The target was an AraC-type DNA-binding protein from Actinomycetes.

Target sequence: MAARPEAVADGADETALDLLRALLTGGAPPLFAAKDYIDRHLGDHELSPARVAAVVGMSARHLGRLFAAEGDTPGRYVLRRRLARARRELADPATRHRTIADIAHRWGFASHAHFTRVFRAEYGHPPTDLR

Starting nanobody binder, numbered sequentially along its chain: QVQLQESGGGLVQPGGSLRLSCAASGTDFSLIDVGWYRQAPGKERELVASIDYLGSTYYAESVEGRFTISRDNVKNTLYLQMNSLKPEDTAMYYCRDRIKGSWGQGTQVTVSS

Computed backbone of the complex, before any changes:
């Protein structure tokens, strides 16, 4: 893939270069690549914005700007996705044998207490209501 | 509810530095997405910098490379290190819990020769 020379990037052509870059990488915009990586690694306790940025080939600062264009942040996206996966598992009868603490840990939360607080903040009720 | 208290503002010459602090109480600080905003006279508040729960940071273009946001979850304190200050950085600075929408009282930064 050809790198864009900095002298050519005078702002007016940034959109065209972004589209060309997406075409050369198989059509996936850079933000989609970051979200896809995040979604595949939600259970990784070492997941970090810096690692996501490195994997998708950009700086952490640029990654932050891409998310900010949608009114979001990398960490807020990760938290929301982890909570959604945990919520789905809590509500699924097939996984009722798993404790709330185990489900929280599976989806990357370091403690049951932390998980309960952020879950309640997001959904307006405790995780136990789904059991 | 979150209680926020800004400090560290003052009068400084152009090119100088200041470190703002925001002490938080009433919440688990590690859970909040926090930011620094500023409001110059006659202007709307603008986001200057923020840090989310995984440590991802954002900076307004006007301060990029000069300001650094950081967080100490043991002390429940948010910091803004401001270097290479310019007269246009003069404003009332506020910290804010972006999840719960609480505002602090503000601390004045004045950059003047």
């Amino acid at each position: 893939m050809a790198a864009r020379p900095e002298a050519v990037a005078d702002g007016a052509d940034e959109t065209a270069l972004d589209l060309l870059r997406a075409l050369l990488t198989g059509g996936a915009p850079p933000l989609f690549a970051a979200k896809d990586y995040i979604d595949r690694h939600l259970g990784d306790h070492e997941l970090s914005p810096a690692r996501v940025a490195a994997v998708v080939g950009m700086s952490a600062r640029h990654l932050g700007r891409l998310f900010a264009a949608e009114g979001d942040t990398p960490g807020r996206y990760v938290l929301r996705r982890r909570l959604a996966r945990a919520r789905r598992e809590l509500a699924d009868p097939a996984t009722r044998h798993r404790t709330i603490a185990d489900i929280a840990h599976r989806w990357g939360f370091a403690s049951h207490a932390h998980f309960t607080r952020v879950f309640r903040a997001e959904y307006g009720h405790p995780p136990t209501d789904l059991r | 509810q979150v209680q926020l208290q800004e400090s560290g503002g003052g009068l400084v010459q152009p090119g100088g530095s200041l470190r703002l602090s925001c002490a938080a109480s009433g919440t688990d600080f590690s859970l909040i997405d926090v930011g620094w905003y500023r409001q110059a006279p006659g202007k709307e508040r603008e986001l200057v910098a923020s840090i989310d729960y995984l440590g991802s940071t954002y900076y307004a273009e006007s301060v990029e490379g000069r300001f650094t946001i950081s967080r100490d979850n043991v002390k429940n304190t948010l910091y803004l290190q401001m270097n290479s200050l310019k007269p246009e950085d003069t404003a009332m600075y506020y910290c804010r819990d972006r999840i719960k929408g609480s505002w602090g009282q503000g601390t004045q930064v004045t950059v003047s020769s």

Every structure and binding outcome described here was predicted by computation rather than measured.

The first design, S56M/I99L, was disfavored by the calculation relative to the starting nanobody, which remained the incumbent. In the binder's CDR2 loop, S56 had rested against target P49 and P74, while I99 in CDR3 had no consistent partner. The new design could not be placed reliably. Methionine may have been too long to fit beside the prolines, although this pair alone could not assign the blame.

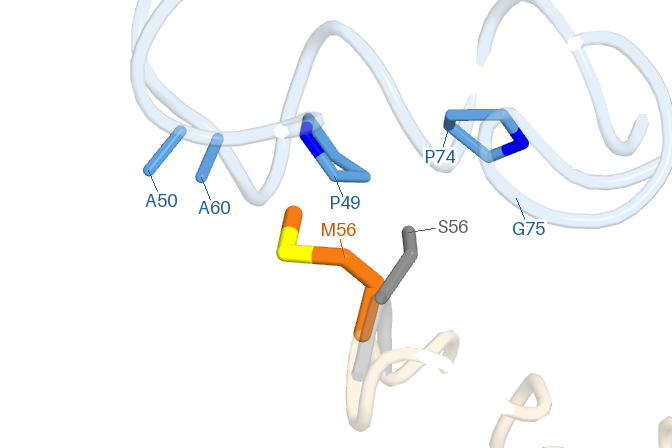
S56M near target P49 and P74, with the old side chain in gray, the new one in orange and target residues in blue. Dashes in these pictures mark polar contacts in a single prediction; the discussion ignores those that don't recur across predictions.

S30D/Y58F left predicted affinity about the same and was not kept. Neither original residue had touched the target steadily. Binder D30, in CDR1, now hydrogen-bonded to target H114, and F58, in CDR2, lay against target A68. Binder R98 also lost its proximity to the like-charged target R76. Plausible new contacts thus did not guarantee a gain.

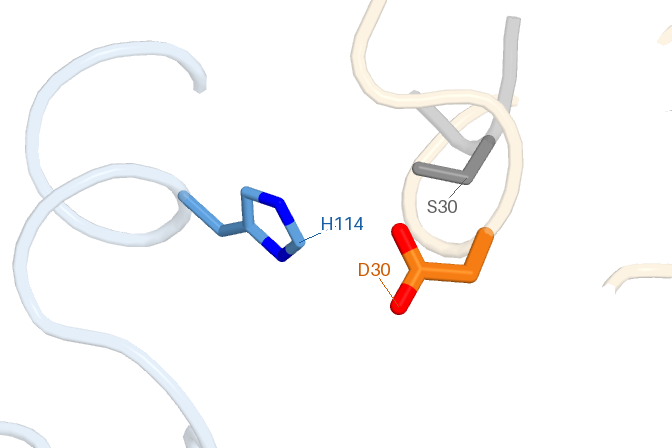
S30D beside target H114.

For S56M/K100R, predicted affinity was lower. Binder K100, in CDR3, had made no lasting contact, whereas S56 had met the two target prolines. No dependable binding mode emerged. A second setback involving methionine strengthened the suspicion that position 56 had little spare room.

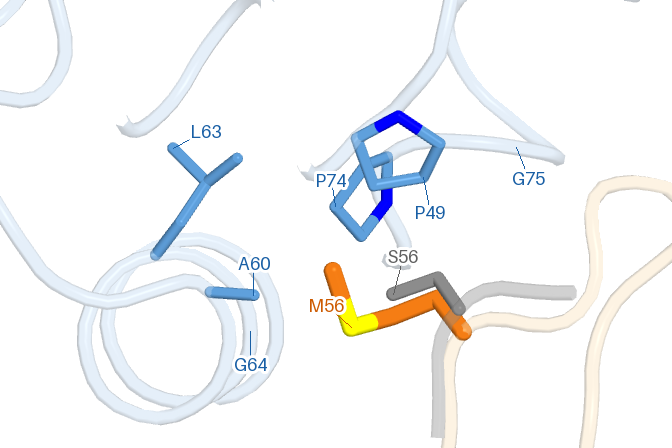
S56M among target P49, A60, L63 and P74.

The CDR3 pair R98I/K100R was predicted to diminish binding. Binder R98 had sat near target R76, so removing its positive charge might have relieved repulsion. Instead, the binder's placement became uncertain, a result the earlier contacts did not explain.

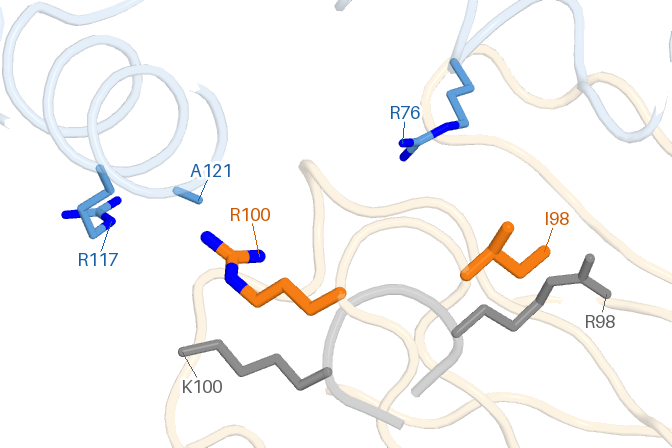
R98I/K100R with target R76, R117 and A121.

L54V, a single change in CDR2, was disfavored. The leucine had nestled against target P49, G75 and V78, and with valine the complex was no longer well defined. Valine is also hydrophobic, but it is shorter and branches nearer the backbone, so it probably could not fill the same space.

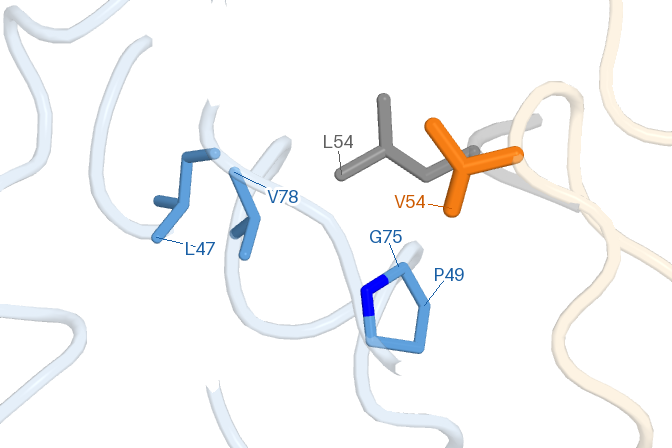
L54V near target L47, P49, G75 and V78.

On its own, I99L was predicted to boost binding and became the incumbent. Where isoleucine had found no regular partner, leucine lay against target V118. Moving the branch one carbon outward apparently suited this nonpolar spot on a target helix. The result also pointed to S56M as the liability in the first design.

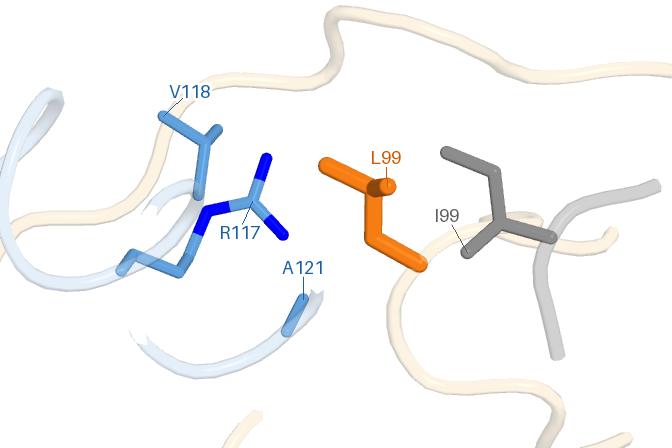
I99L beside target R117, V118 and A121.

With D28E/L54A, predicted affinity was far lower. Binder D28, in CDR1, had no stable contact in this incumbent, while L54 still covered target P49, G75 and V78. The design had no trustworthy placement. Given the earlier valine result, shortening L54 further was the likelier cause, though D28E was not tested alone.

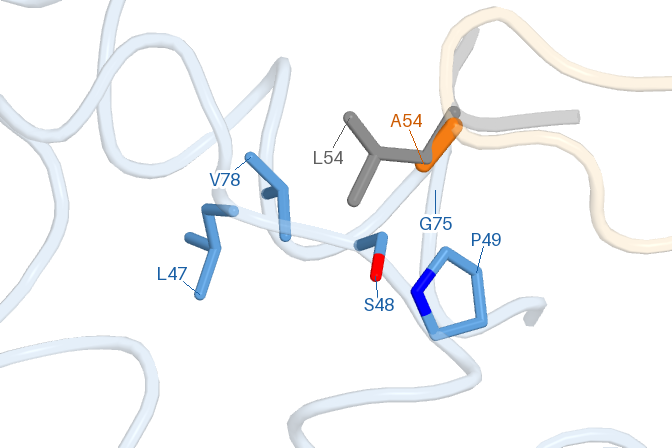
L54A near target P49, G75 and V78.

F29K/Y58F was strongly favored by the calculation, and both changes joined I99L in the incumbent. In CDR1, F29 had leaned on target R117, whereas lysine made no persistent contact. Binder F58 gained packing against target R65 and A68, perhaps because the ring settled more easily without its hydroxyl. Yet Y58F had brought no net gain alongside S30D, so neither change could take sole credit.

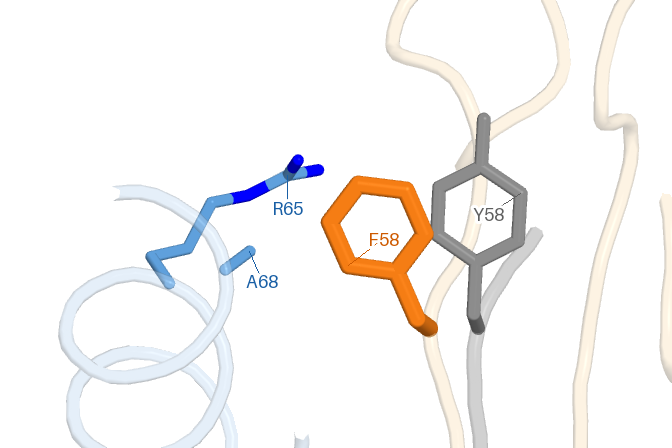
Y58F beside target R65 and A68.

D28R/F58W was predicted to diminish binding sharply. In the new incumbent, binder D28 formed a salt bridge with target R117; arginine still touched that residue but replaced attraction with like charge. The bulkier W58 only grazed target A68 and no longer lay against R65, while binder framework residue E64 lost its packing on target R61. Either change could have been costly.

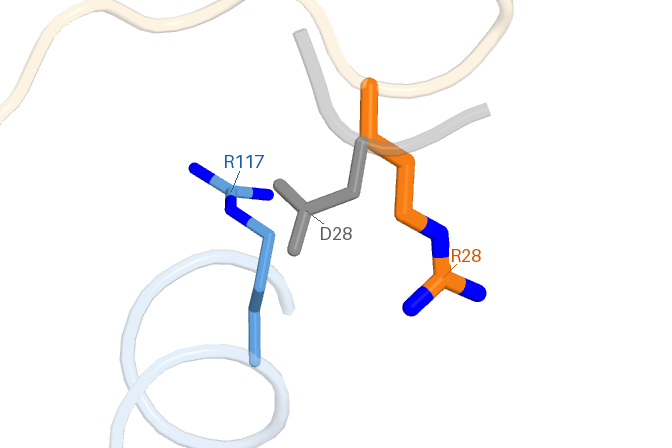
D28R beside target R117.

I32F/R98L gave lower predicted affinity. At CDR1 position 32, phenylalanine met target H114 and V118 just as isoleucine had, so the larger ring gained no partners. Binder L98 removed the like-charge pairing but scarcely reached target R76. The contacts offered no clear cause, although both designs with a hydrophobic replacement for R98 had now been disfavored.

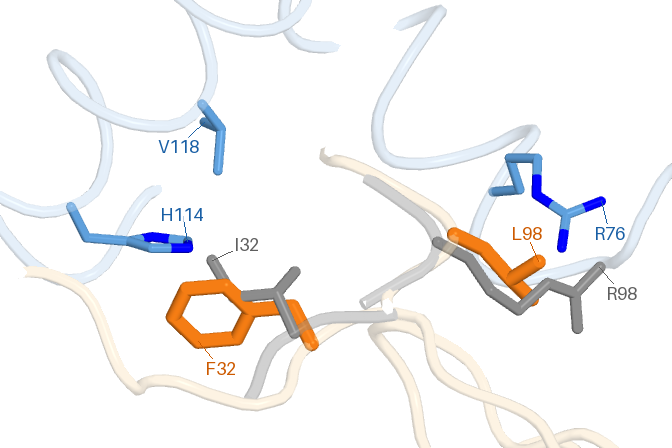
I32F/R98L with target R76, H114 and V118.

The CDR1 change D33S was heavily disfavored. Aspartate had formed a salt bridge with target R76, and with serine the binder found no convincing position. A neutral hydroxyl can hydrogen-bond but cannot balance an arginine's charge, which suggested that this ion pair anchored the interface.

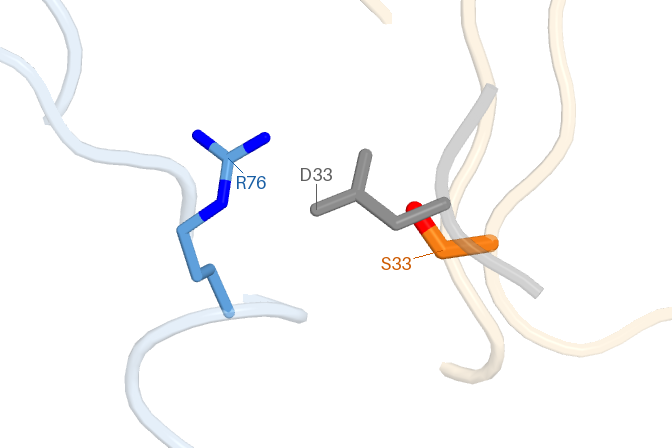
D33S beside target R76.

For D52N/S56V, both in CDR2, predicted affinity was much lower. Binder D52 had fitted against target T73 and G75, hydrogen-bonding to T73 and to the G75 backbone, while S56 adjoined target P49 and P74. The altered complex was too uncertain to interpret. Asparagine swaps an acceptor oxygen for a donor group and removes the charge, possibly upsetting those bonds, and valine may have crowded the prolines.

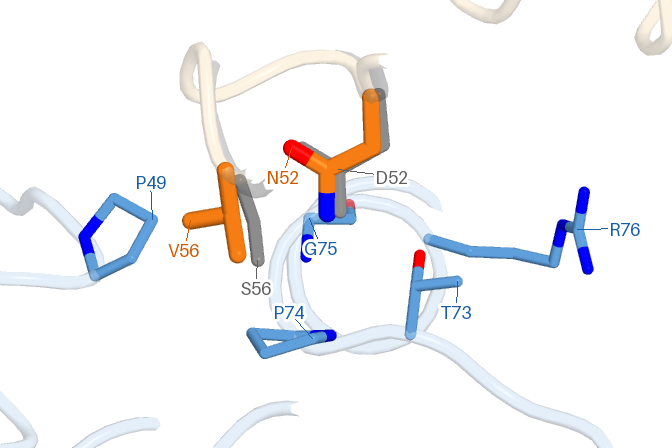
D52N/S56V laid onto the earlier design's pose, near target P49, T73, P74 and G75.

L99N was predicted to diminish binding. In this incumbent, the binder's leucine rested on target A121, which asparagine merely brushed. A polar amide was presumably a poor substitute for hydrocarbon beside alanine's methyl group. Together with I99L, this suggested that both shape and nonpolar character mattered here.

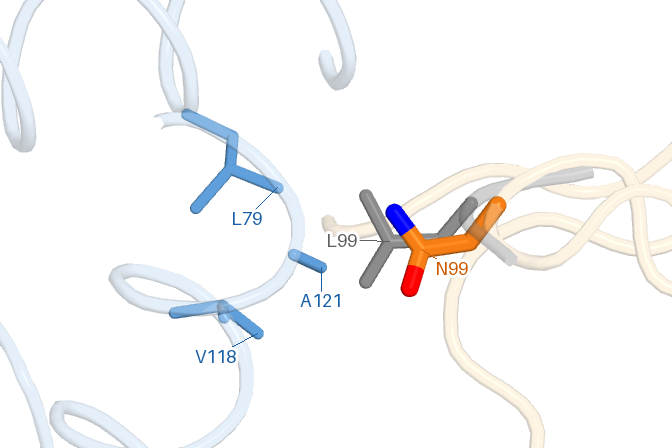
L99N near target L79, V118 and A121.

The isomer swap I32L was disfavored by the calculation. Leucine retained the contacts with target H114 and V118, but binder Y53, in CDR2, lost its hydrogen bond to target R82. Altered branching in one loop may therefore have shifted how its neighbor sat on the target.

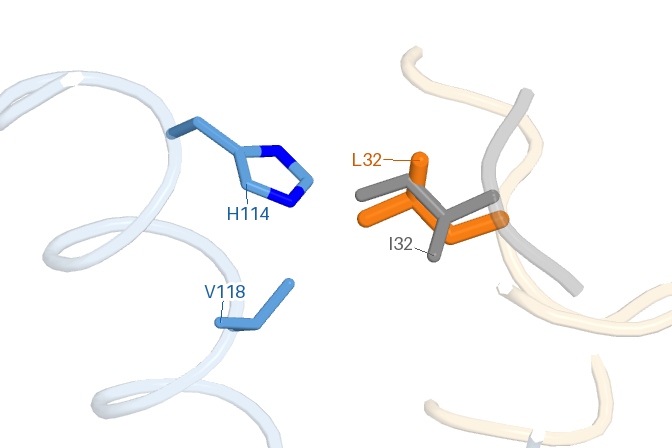
I32L beside target H114 and V118.

After D52F/Y53V, predicted affinity fell steeply. Binder D52 had supplied hydrogen bonds to target T73 and G75, and Y53 had lain across target G75 and L79 while bonding to R82. No reliable arrangement remained. Neither replacement side chain can hydrogen-bond, and the size changes may have crowded one site while leaving a gap at the other.

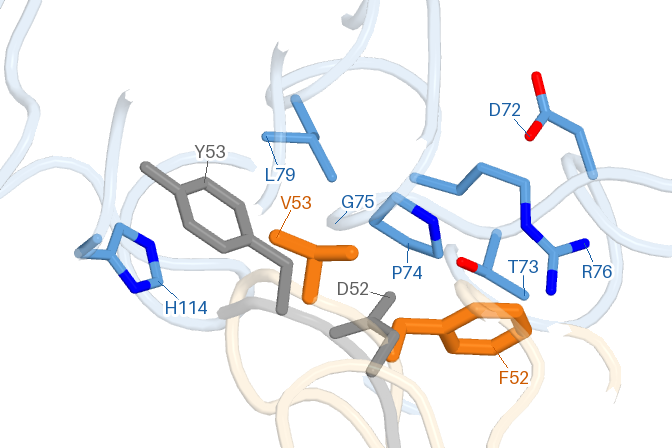
D52F/Y53V laid onto the earlier design's pose, near target T73, G75, R76 and L79.

Y53L/Y59G, another CDR2 pair, was strongly disfavored. The binder's position was unresolved, but leucine lacked the ring and hydroxyl with which Y53 had engaged target L79 and R82. Binder Y59 had bonded to target R65 through its backbone. Glycine could in principle keep that bond, though its flexibility may have loosened the segment. The two effects could not be separated.

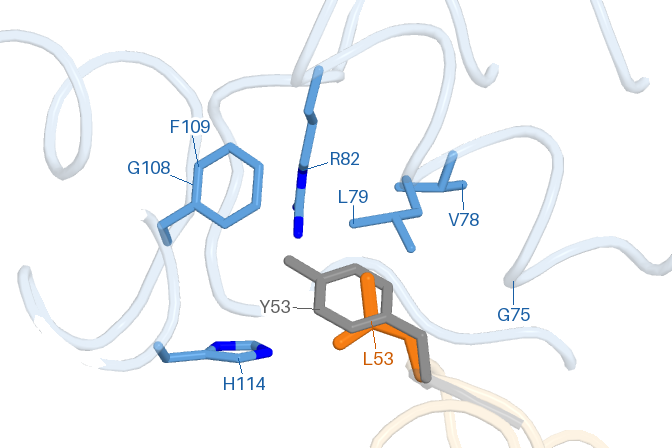
Y53L among target G75, L79, R82 and H114.

S30D/K100R was predicted to boost binding, and both changes were carried forward. Binder S30 had only skimmed target R117, whereas aspartate packed against it and formed a salt bridge. Binder position 100, previously without a steady partner, now placed a positive arginine near that same R117. The bridge plausibly outweighed this repulsion, but neither change was isolated. D30 had met target H114 in an earlier design, so its partner seemed to depend on the surrounding sequence.

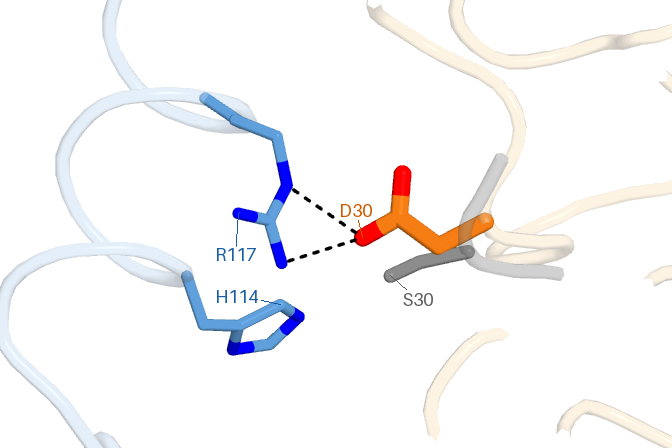
S30D beside target H114 and R117.

With D33Y, predicted affinity was far lower, and the incumbent stood. The change removed the carboxylate that had paired with target R76, and no credible complex was obtained. Since small serine and large tyrosine both fared badly, the missing negative charge was the simplest explanation.

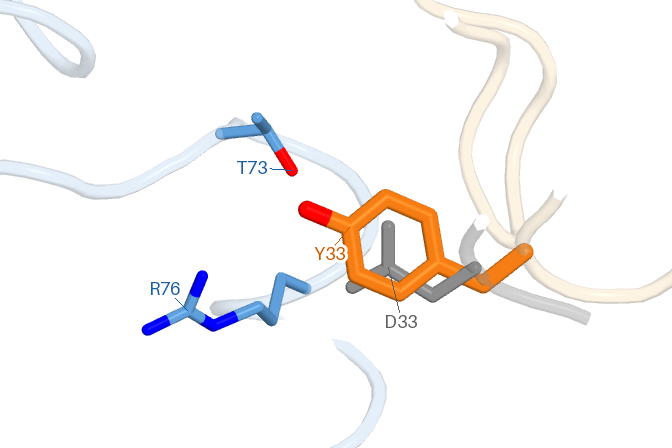
D33Y near target T73 and R76.

The best design overall was F29K/S30D/Y58F/I99L/K100R, with a confidently modelled interface and far higher predicted affinity than the starting nanobody.

Final sequence: QVQLQESGGGLVQPGGSLRLSCAASGTDKDLIDVGWYRQAPGKERELVASIDYLGSTFYAESVEGRFTISRDNVKNTLYLQMNSLKPEDTAMYYCRDRLRGSWGQGTQVTVSS

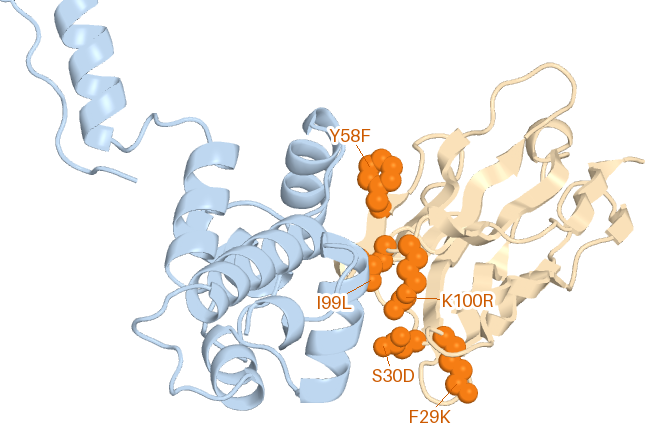
The whole final complex, with the target in pale blue, the binder in pale orange and side chains that differ from the start as orange spheres.

Against this target, the predictions favored acidic binder residues facing the target's arginines. The evidence was strongest for D33 opposite R76. Binder D30 also paired with target R117, and E64, never varied, with target R61 and R65. In CDR2, the favored pattern combined hydrogen-bonding D52 at target T73 and G75, aromatic Y53 reaching target L79 and R82, a full-length leucine at 54 and a small serine at 56. Phenylalanine at 58 lay against target R65 and A68, although its gain came together with F29K. Along the target helix bearing H114, V118 and A121, hydrophobic shape mattered, with isoleucine preferred at binder position 32 and leucine at 99.

The predictions argued against neutralizing binder D33, shortening L54, enlarging S56 or making L99 polar. Paired changes also cautioned against replacing D52 or Y53, introducing arginine at 28 or tryptophan at 58, and assuming that a hydrophobic substitute for R98 would help simply because it removed a like charge.